# Design review: a nanobody against the NUMOD4 motif

The target is the NUMOD4 motif from Enterobacteriaceae.

Target sequence: MKFLPVVGWEGIYQVNECGDVISLPRVILRRDGTKQRFNGGPLKQFLNTNGYCVVRLSDASNGRREIARVHRLVQKHFYRILMVSPR

Starting nanobody, numbered sequentially along the chain: QVQLQESGGGLVQAGGSLRLSCAASGTNISIYVMGWYRQAPGKQREWVAGISSDGTTKYADFVKGRFTISRDNAKNTVFLQMNSLKPEDTAVYYCNRNGIPHGGSDGPWGKGTQVTVSS

Folding the sequences together gives this model.
């Protein structure tokens, strides 16, 4: 299955139509001048309090963090979604 | 390729119990939210239960404490213990990775396992 960039997280995370979410390998330069290496790999998925499947996204280069619903990440690229209300 | 094989269904009298199993291959269930769904004839598939990668569980309101989802990550298998079964629980039961809406993806569904509860 084809992986595409998570919208707004290009270069950091990708998602496919089956809802697999991966972190890409990368190196960032920390504010103190040291390098931080990320090896990448699949993200663990969790149930939130509303019963949605989520992943935790972060960008250490700027401290950005987001808890994102997997179905919405898929929807932004793979659009032909039947509207099912997962509770 | 991801494959899901449900088993453990059957015919049971109201008030009875069944234990469903879902053996997965081609995916590591330990990192996913896994779920059980059901579909009765002429109805939409509906979510029954989910188990988070950290072991947290959630259930649809109609379960009312009668069902328990569990998993064995070493066997890559998910279970649904169903107690106090009612005729309205009659359906084909499916497991899958939870939270993925059907939307132009042919996401991997198994054949399901039939549960029939007689009054």
């Amino acid at each position: 299955m084809k992986f595409l960039p998570v919208v707004g997280w290009e270069g950091i995370y990708q998602v496919n139509e089956c809802g697999d979410v991966i972190s890409l390998p990368r190196v960032i330069l920390r504010r103190d001048g040291t390098k931080q290496r990320f090896n990448g790999g699949p993200l663990k998925q969790f149930l939130n309090t509303n019963g949605y499947c989520v992943v935790r996204l972060s960008d250490a280069s700027n401290g950005r963090r987001e808890i994102a619903r997997v179905h919405r990440l898929v929807q932004k690229h793979f659009y032909r979604i039947l509207m099912v209300s997962p509770r | 390729q991801v494959q899901l094989q449900e088993s453990g269904g059957g015919l049971v009298q109201a008030g009875g119990s069944l234990r469903l199993s879902c053996a997965a291959s081609g995916t590591n269930i330990s990192i996913y939210v896994m779920g059980w769904y059901r579909q009765a004839p002429g109805k939409q598939r509906e979510w029954v239960a989910g188990i988070s990668s950290d072991g947290t569980t959630k259930y649809a309101d109609f379960v009312k404490g009668r069902f328990t989802i569990s998993r064995d990550n070493a066997k890559n298998t998910v279970f649904l213990q169903m107690n106090s079964l009612k005729p309205e629980d009659t359906a084909v039961y499916y497991c899958n990775r939870n939270g993925i809406p059907h939307g132009g993806s042919d996401g991997p569904w198994g054949k399901g396992t039939q549960v029939t509860v007689s009054s």

Every structure here is computed, and every binding outcome is inferred from those predictions rather than measured.

## p.Val33Trp and p.Gly99Leu

The mutations p.Val33Trp in CDR1 and p.Gly99Leu in CDR3 are together predicted to be highly unfavorable for binding. In the starting binder, Val33 rests against target Gln45, Phe46, Leu47 and Cys53, while Gly99 only grazes target Cys53 and His71. The mutant cannot be placed reliably on the target. An indole may be too large for the space valine fills, but this pair does not separate the two mutations. The starting design stays.

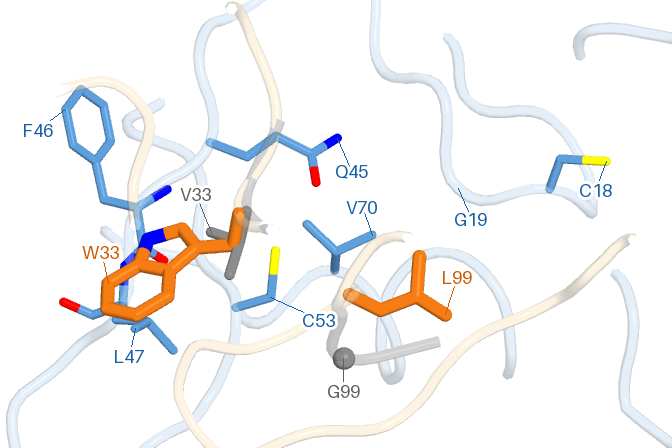
Mutations p.Val33Trp and p.Gly99Leu laid onto the earlier pose near target Gln45, Phe46, Leu47 and Cys53, with old side chains gray, new ones orange and target residues blue. Throughout, dashed lines are the polar contacts of just the one model drawn; a bond that most other predictions lack is treated as absent in the text.

## p.Asn98Leu

For p.Asn98Leu in CDR3, the computed result is tighter binding to the target. Binder Asn98 lightly brushes target Leu47 and Cys53, and leucine brushes only Cys53, so the direct contacts explain little. Next door, binder Arg97 gains a hydrogen bond to the backbone of target Cys18, which suggests that leucine helps position the loop. The mutation is carried forward.

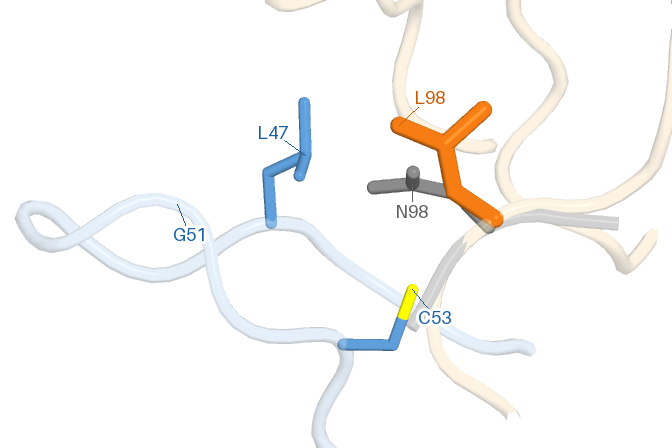
Mutation p.Asn98Leu beside target Leu47, Gly51 and Cys53.

## p.Ile31Val and p.Val33Ile

With p.Ile31Val and p.Val33Ile in CDR1, predicted binding is sharply down against the best design so far. Both positions keep their partners: binder residue 31 lies against target Pro42 and Lys44 and bonds backbone to backbone with Gln45, and residue 33 still meets target Gln45, Phe46, Leu47 and Cys53. Binder Ser53 gains contact with target Lys44, while binder Ser52 loses its packing against target Leu47. These modest changes do not account for so large a drop. Neither mutation is kept.

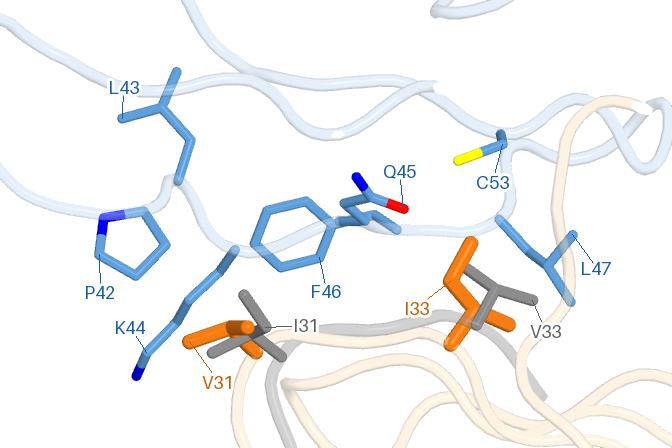
Mutations p.Ile31Val and p.Val33Ile along target Pro42 to Leu47 and Cys53.

## p.Ile31Leu, p.Ser53His and p.Ser105Asp

Carrying p.Ile31Leu, p.Ser53His and p.Ser105Asp, one in each CDR, the binder is expected to bind the target far less readily. Binder Ser53 hydrogen-bonds to the backbone of target Gln45; histidine gives that up to lie against target Lys44 and Phe46. Binder Leu31 loses target Lys44, and Asp105 loses serine's faint contact with target Glu17 and Cys18. Binder Ser52 and Asp54 also stop packing against target Leu47 and Phe46, respectively. A displaced CDR2 is a plausible cause, though not an isolated one, and the mutant is dropped.

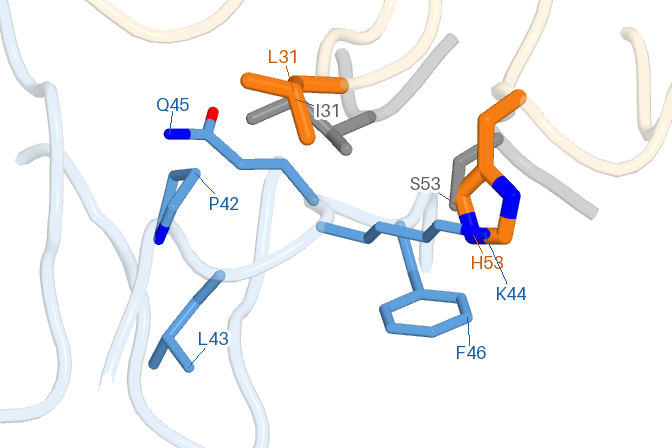
Mutations p.Ile31Leu and p.Ser53His beside target Pro42 to Phe46.

## p.Ser105Pro

If p.Ser105Pro is engineered into CDR3, the target is predicted to find the binder an essentially unchanged partner. Serine only skims target Glu17 and Cys18, and proline makes no lasting contact, so there seems to be little to lose here. Binder Ser105 stays.

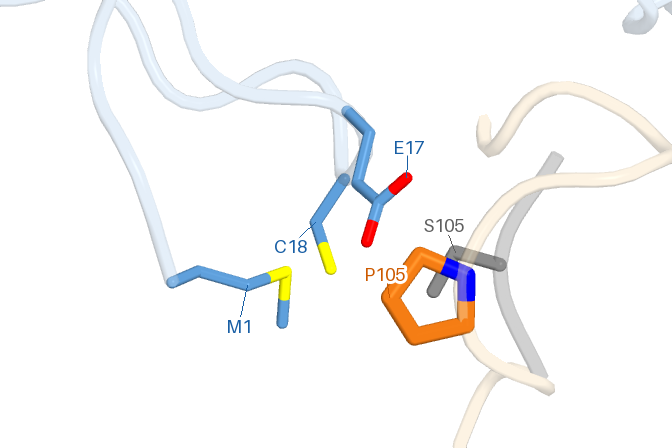
Mutation p.Ser105Pro with target Met1, Glu17 and Cys18.

## p.Tyr32Lys

In the model, p.Tyr32Lys in CDR1 destabilizes the complex with the target. Binder Tyr32 hydrogen-bonds to target Asp20 and leans on Gln45. Lysine forms a salt bridge with Asp20 but loses the Gln45 packing, and a new contact between binder Trp47 and target Pro86 does not compensate. Since binder Arg97 already pairs with that aspartate, another positive charge may be worth less than the aromatic ring. Tyrosine is retained.

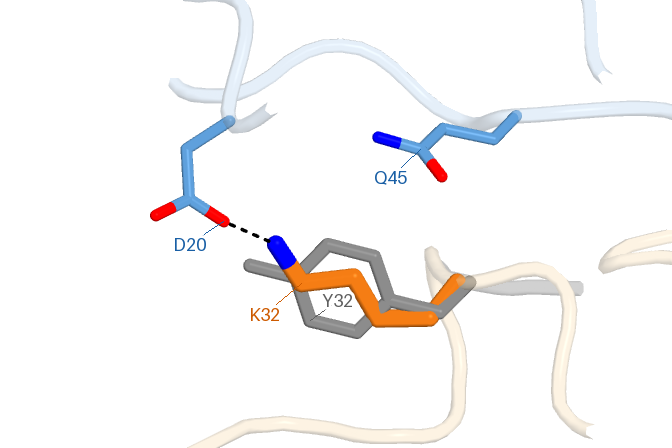
Mutation p.Tyr32Lys beside target Asp20 and Gln45.

## p.Gly99Leu and p.Asp106Ala

The predicted effect of p.Gly99Leu with p.Asp106Ala, both in CDR3, is favorable for binding. The pose shifts. Where glycine makes only glancing contacts, binder Leu99 packs against target Cys53 and Val70 and forms a backbone-to-backbone hydrogen bond with Cys53. Binder Ala106 settles on target Cys18, whereas aspartate has no steady partner. Binder Arg97 adds a hydrogen bond to target Gln45, and binder Ile100 moves from target Cys18 to Tyr52 and His71.

Nonpolar side chains probably suit this cysteine and valine surface, although the share of each mutation is unknown. Both are carried forward. That Leu99 is accommodated here points to Trp33 as the likelier problem in the first mutant.

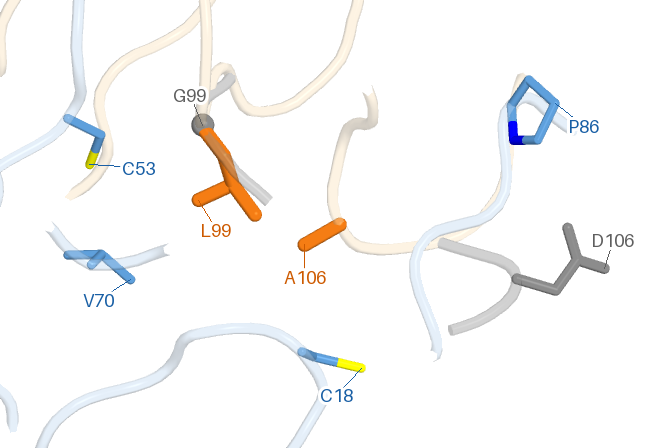
Mutations p.Gly99Leu and p.Asp106Ala with target Cys18, Cys53, Val70 and Pro86.

## p.Ile51Thr, p.Ile100Pro and p.Pro108Tyr

Computed binding is about unaltered for p.Ile51Thr in CDR2 with p.Ile100Pro and p.Pro108Tyr in CDR3. In a shifted pose, binder Tyr108 reaches target Met1, Cys18 and Asp20, hydrogen-bonding to the last, where proline has no steady contact. Binder Leu98 also gains packing against target Cys53 and Val70, while residue 51 still only grazes target Leu47.

Against this, binder Pro100 lets go of target Tyr52 and His71. Hydrogen bonds are lost from binder Tyr32 to target Asp20, from binder Arg97 to target Cys18, and between the backbones of binder Ser53 and target Gln45. Gains and losses appear to cancel, and the mutant is set aside.

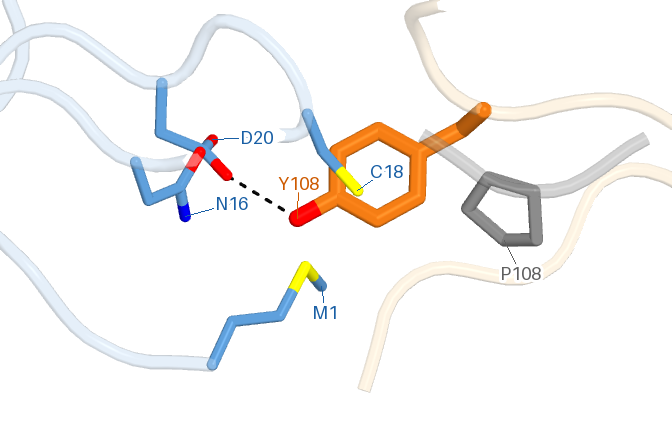
Mutation p.Pro108Tyr near target Met1, Cys18 and Asp20, with the old binder laid onto the new pose.

## p.Ile31Val and p.Gly104Ala

With p.Ile31Val in CDR1 and p.Gly104Ala in CDR3, the binder is predicted to bind much as before. The shorter Val31 loses target Pro42 but keeps Lys44 and the backbone bond to Gln45. Binder Ala104 skims target Leu82 and Met83 as well as the Val84 that glycine brushes, and binder Ala106 leaves target Cys18. Neither mutation is kept. The tolerance of Val31 suggests that p.Val33Ile drives the earlier drop, although the backgrounds differ.

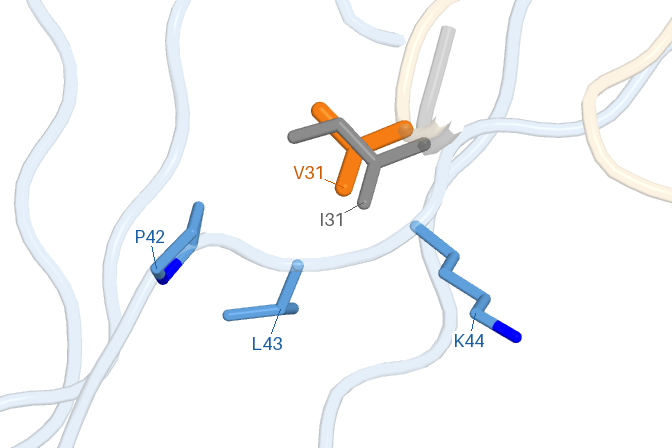
Mutation p.Ile31Val beside target Pro42, Leu43 and Lys44.

## p.Ser53Tyr

Engineering p.Ser53Tyr into CDR2 is expected to make the binder a much looser partner. Like histidine before it, tyrosine lies against target Lys44 and Phe46 and forfeits serine's hydrogen bonds to the Gln45 backbone. Binder Asp54 again loses target Phe46. This time the mutation stands alone, and the likely reading is that a ring holds the loop too far out for short-range backbone bonding. Serine stays.

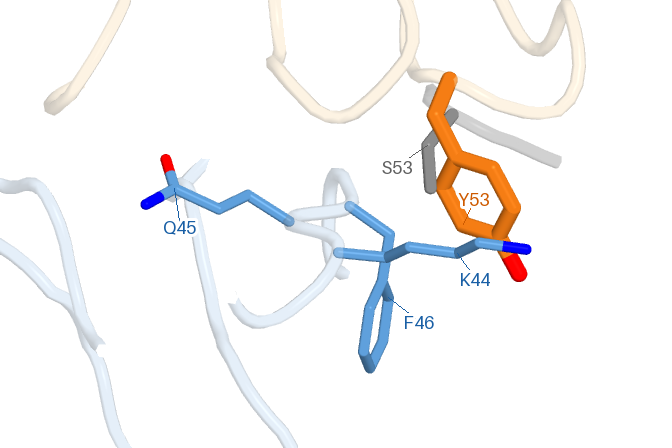
Mutation p.Ser53Tyr beside target Lys44, Gln45 and Phe46.

## p.Ser52Ala

As modelled, p.Ser52Ala in CDR2 leaves the stability of the complex about unchanged. Binder Ser52 touches target Leu47 and hydrogen-bonds to its backbone; alanine loses the bond but sits against both Phe46 and Leu47. The hydroxyl seems dispensable, perhaps because nonpolar contact makes up for it. The mutation is not adopted.

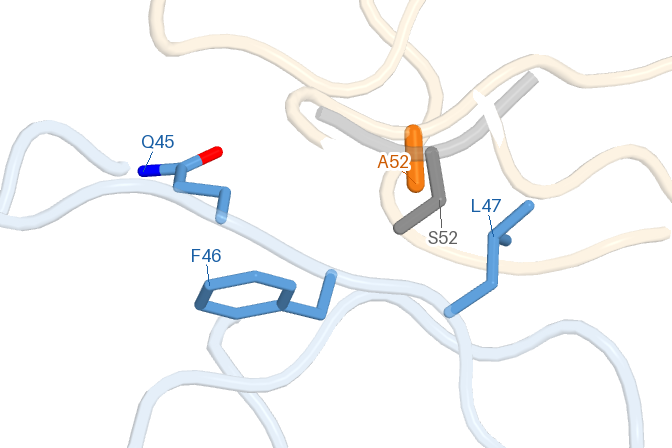
Mutation p.Ser52Ala with target Gln45, Phe46 and Leu47.

## p.Thr57Trp and p.Arg97Asn

Together, p.Thr57Trp in CDR2 and p.Arg97Asn in CDR3 are predicted to be unfavorable for binding. Binder Arg97 forms a salt bridge with target Asp20 and hydrogen-bonds to Gln45 and the backbones of Cys18 and Gly19. Asparagine, short and neutral, scarcely reaches Cys18. Binder Trp57 adds only a faint touch on target Leu47, and binder Val33 gains a backbone hydrogen bond to target Gln45. Loss of the arginine network is the probable cause, though it is not tested alone. Both mutations are discarded.

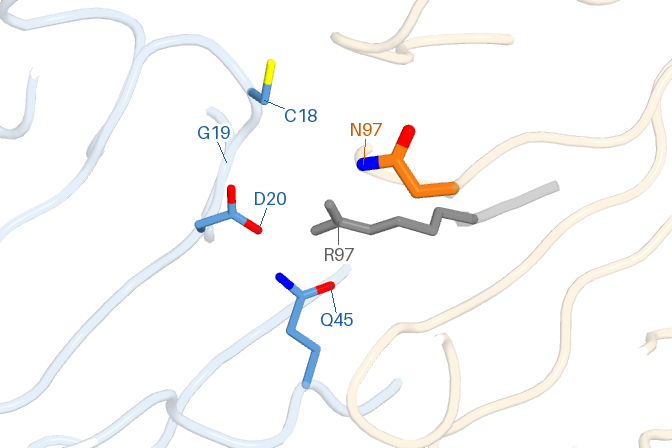
Mutation p.Arg97Asn with target Cys18, Gly19, Asp20 and Gln45.

## p.Pro108Leu

For p.Pro108Leu in CDR3, the computation gives essentially unaltered binding. Neither proline nor leucine holds a contact with the target, so leucine does not reproduce the reach of tyrosine at this position. The best design so far keeps Pro108.

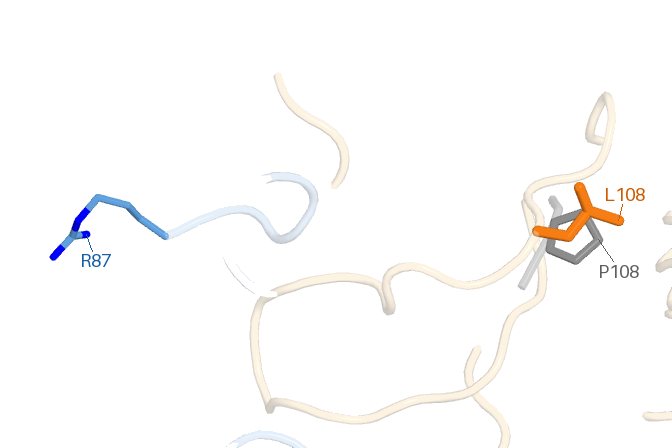
Mutation p.Pro108Leu with target Arg87.

## p.Ser52Gly, p.Thr56Val and p.Ile100Thr

With p.Ser52Gly and p.Thr56Val in CDR2 and p.Ile100Thr in CDR3, predicted binding is up on the best design so far. Binder Gly52 gives up serine's bond and packing, and only brushes target Gln45 and Leu47. Binder residue 56 remains at the fringe of target Leu47. Binder Thr100 keeps isoleucine's packing against target Tyr52 and His71, and binder His102 gains a hydrogen bond to that tyrosine. The smaller threonine may let CDR3 settle, or glycine may relax CDR2, but no single mutation can be credited. All three are carried forward.

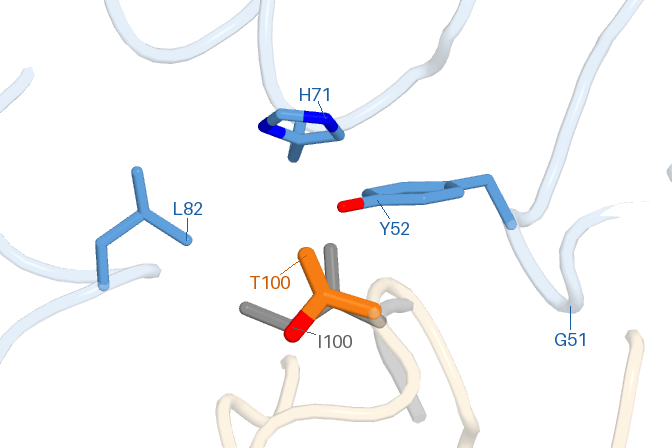
Mutation p.Ile100Thr with target Gly51, Tyr52, His71 and Leu82.

## p.Gly52Phe, p.Asp54Tyr and p.Thr100Gln

Given p.Gly52Phe and p.Asp54Tyr in CDR2 and p.Thr100Gln in CDR3, the binder is predicted to engage the target far less readily. Beforehand, binder Gly52 lies near target Gln45 and Leu47, Asp54 rests on target Phe46, and Thr100 meets target Tyr52 and His71. No dependable binding geometry emerges for the mutant, so there are no new contacts to read. Crowding of CDR2 by the aromatic rings is one possibility. The mutant is rejected.

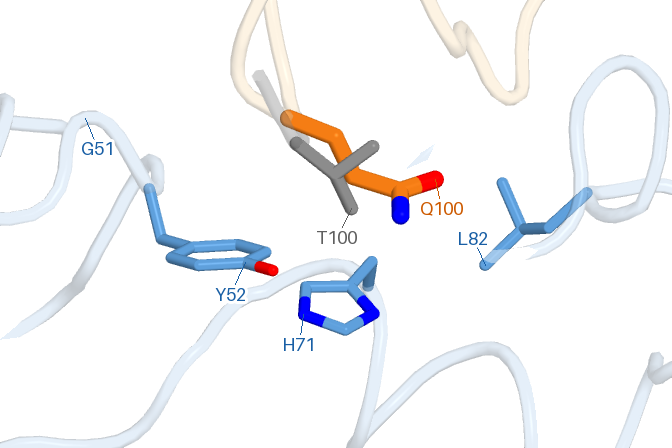
Mutation p.Thr100Gln with target Gly51, Tyr52, His71 and Leu82.

## p.Thr100Gly and p.Ser105Gly

If p.Thr100Gly and p.Ser105Gly are built into CDR3, the target is expected to find much the same partner. Binder Gly100 trades packing against target Tyr52 and His71 for light contact with Gly51 and Tyr52. Binder residue 105 loses a faint touch on target Ile81, and Ala106 comes off target Cys18. These losses carry no evident cost, which suggests that the contacts are secondary. Neither mutation is kept.

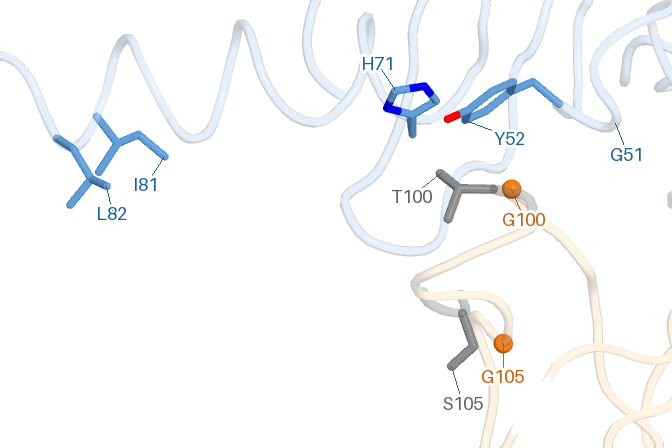
Mutations p.Thr100Gly and p.Ser105Gly with target Gly51, Tyr52, His71 and Ile81.

## p.Leu98Ile, p.Leu99Gly and p.Ala106Asp

The CDR3 combination p.Leu98Ile, p.Leu99Gly and p.Ala106Asp is predicted to destabilize the complex. Binder residue 98 stays marginal to the interface. Gly99 loses the backbone bond to target Cys53 and the packing against Cys53, Val70 and Ile81, and binder Asp106 leaves target Cys18. As the pose shifts, binder Arg97 loses its bonds to target Gly19 and Gln45, and Thr100 slips off target Tyr52. This largely mirrors the earlier gain from Leu99 and Ala106 and supports their value as a pair, though Ile98 may contribute. The mutant is dropped.

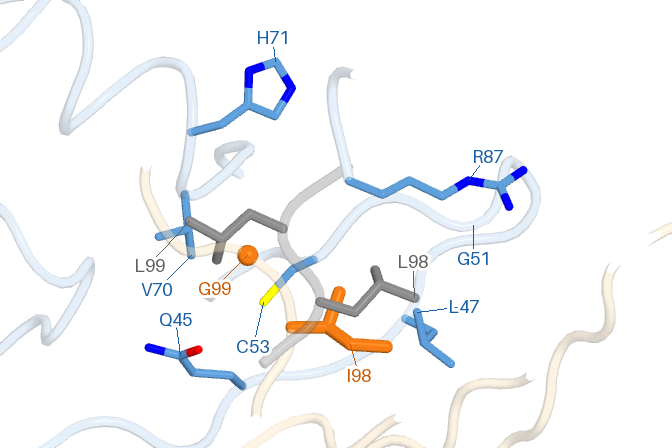
Mutations p.Leu98Ile and p.Leu99Gly with target Gln45, Leu47, Cys53, Val70 and His71.

## p.Ile51Leu, p.Gly52Tyr and p.Thr100Met

The modelled effect of p.Ile51Leu and p.Gly52Tyr in CDR2 with p.Thr100Met in CDR3 is strongly unfavorable for binding. Binder Leu51 loses a slight contact with target Leu47, against which the new tyrosine now presses. Binder Lys58 loses its packing against target Thr49 and Gly51 and its hydrogen bond to the Thr49 backbone. Binder Met100 extends its contacts to target Leu82, and binder Arg45 and Trp109 reach target Val84, without making up the difference. An aromatic residue at binder position 52 again accompanies a large drop, plausibly by wedging CDR2 away. None of these mutations is kept.

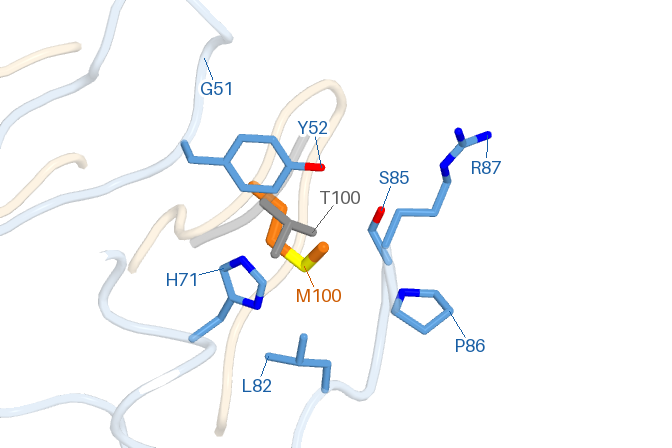
Mutation p.Thr100Met with target Tyr52, His71 and Leu82.

## The resulting design

The best design overall carries p.Ser52Gly, p.Thr56Val, p.Asn98Leu, p.Gly99Leu, p.Ile100Thr and p.Asp106Ala, and is predicted to bind far better than the starting nanobody.

Final sequence: QVQLQESGGGLVQAGGSLRLSCAASGTNISIYVMGWYRQAPGKQREWVAGIGSDGVTKYADFVKGRFTISRDNAKNTVFLQMNSLKPEDTAVYYCNRLLTPHGGSAGPWGKGTQVTVSS

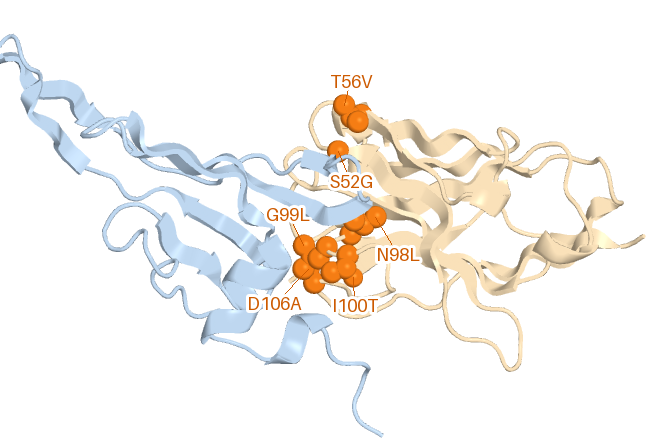
The whole final complex, with the target pale blue, the binder pale orange and side chains that differ from the start as orange spheres.

## What this target wants from a binder

The predictions favor a close approach to the target's backbone, with compact side chains along target Lys44 to Leu47. Binder residue 31, where isoleucine or valine appears to serve, and Ser53 bond to the backbone of target Gln45. Binder Val33 fits among target Gln45, Phe46, Leu47 and Cys53, while binder Asp54 rests on target Phe46 and Lys58 bonds to target Thr49. Binder position 52 does best small, as glycine, alanine or serine.

Around target Asp20, the models prefer a long, positive Arg97 and an aromatic, hydrogen-bonding Tyr32 on the binder. In CDR3 they favor nonpolar residues: Leu98, supported by a single mutation, and the pair of Leu99 against target Cys53, Val70 and Ile81 and Ala106 against target Cys18. Binder positions 100, 104, 105 and 108 look more permissive.

The predictions argue against a ring at binder position 53 and lysine at 32. On the less direct evidence of combined mutations, they also disfavor enlarging Val33, placing an aromatic residue at 52 and shortening Arg97. Added packing brings no predicted gain in these mutants when bulk displaces hydrogen bonds to the target's backbone.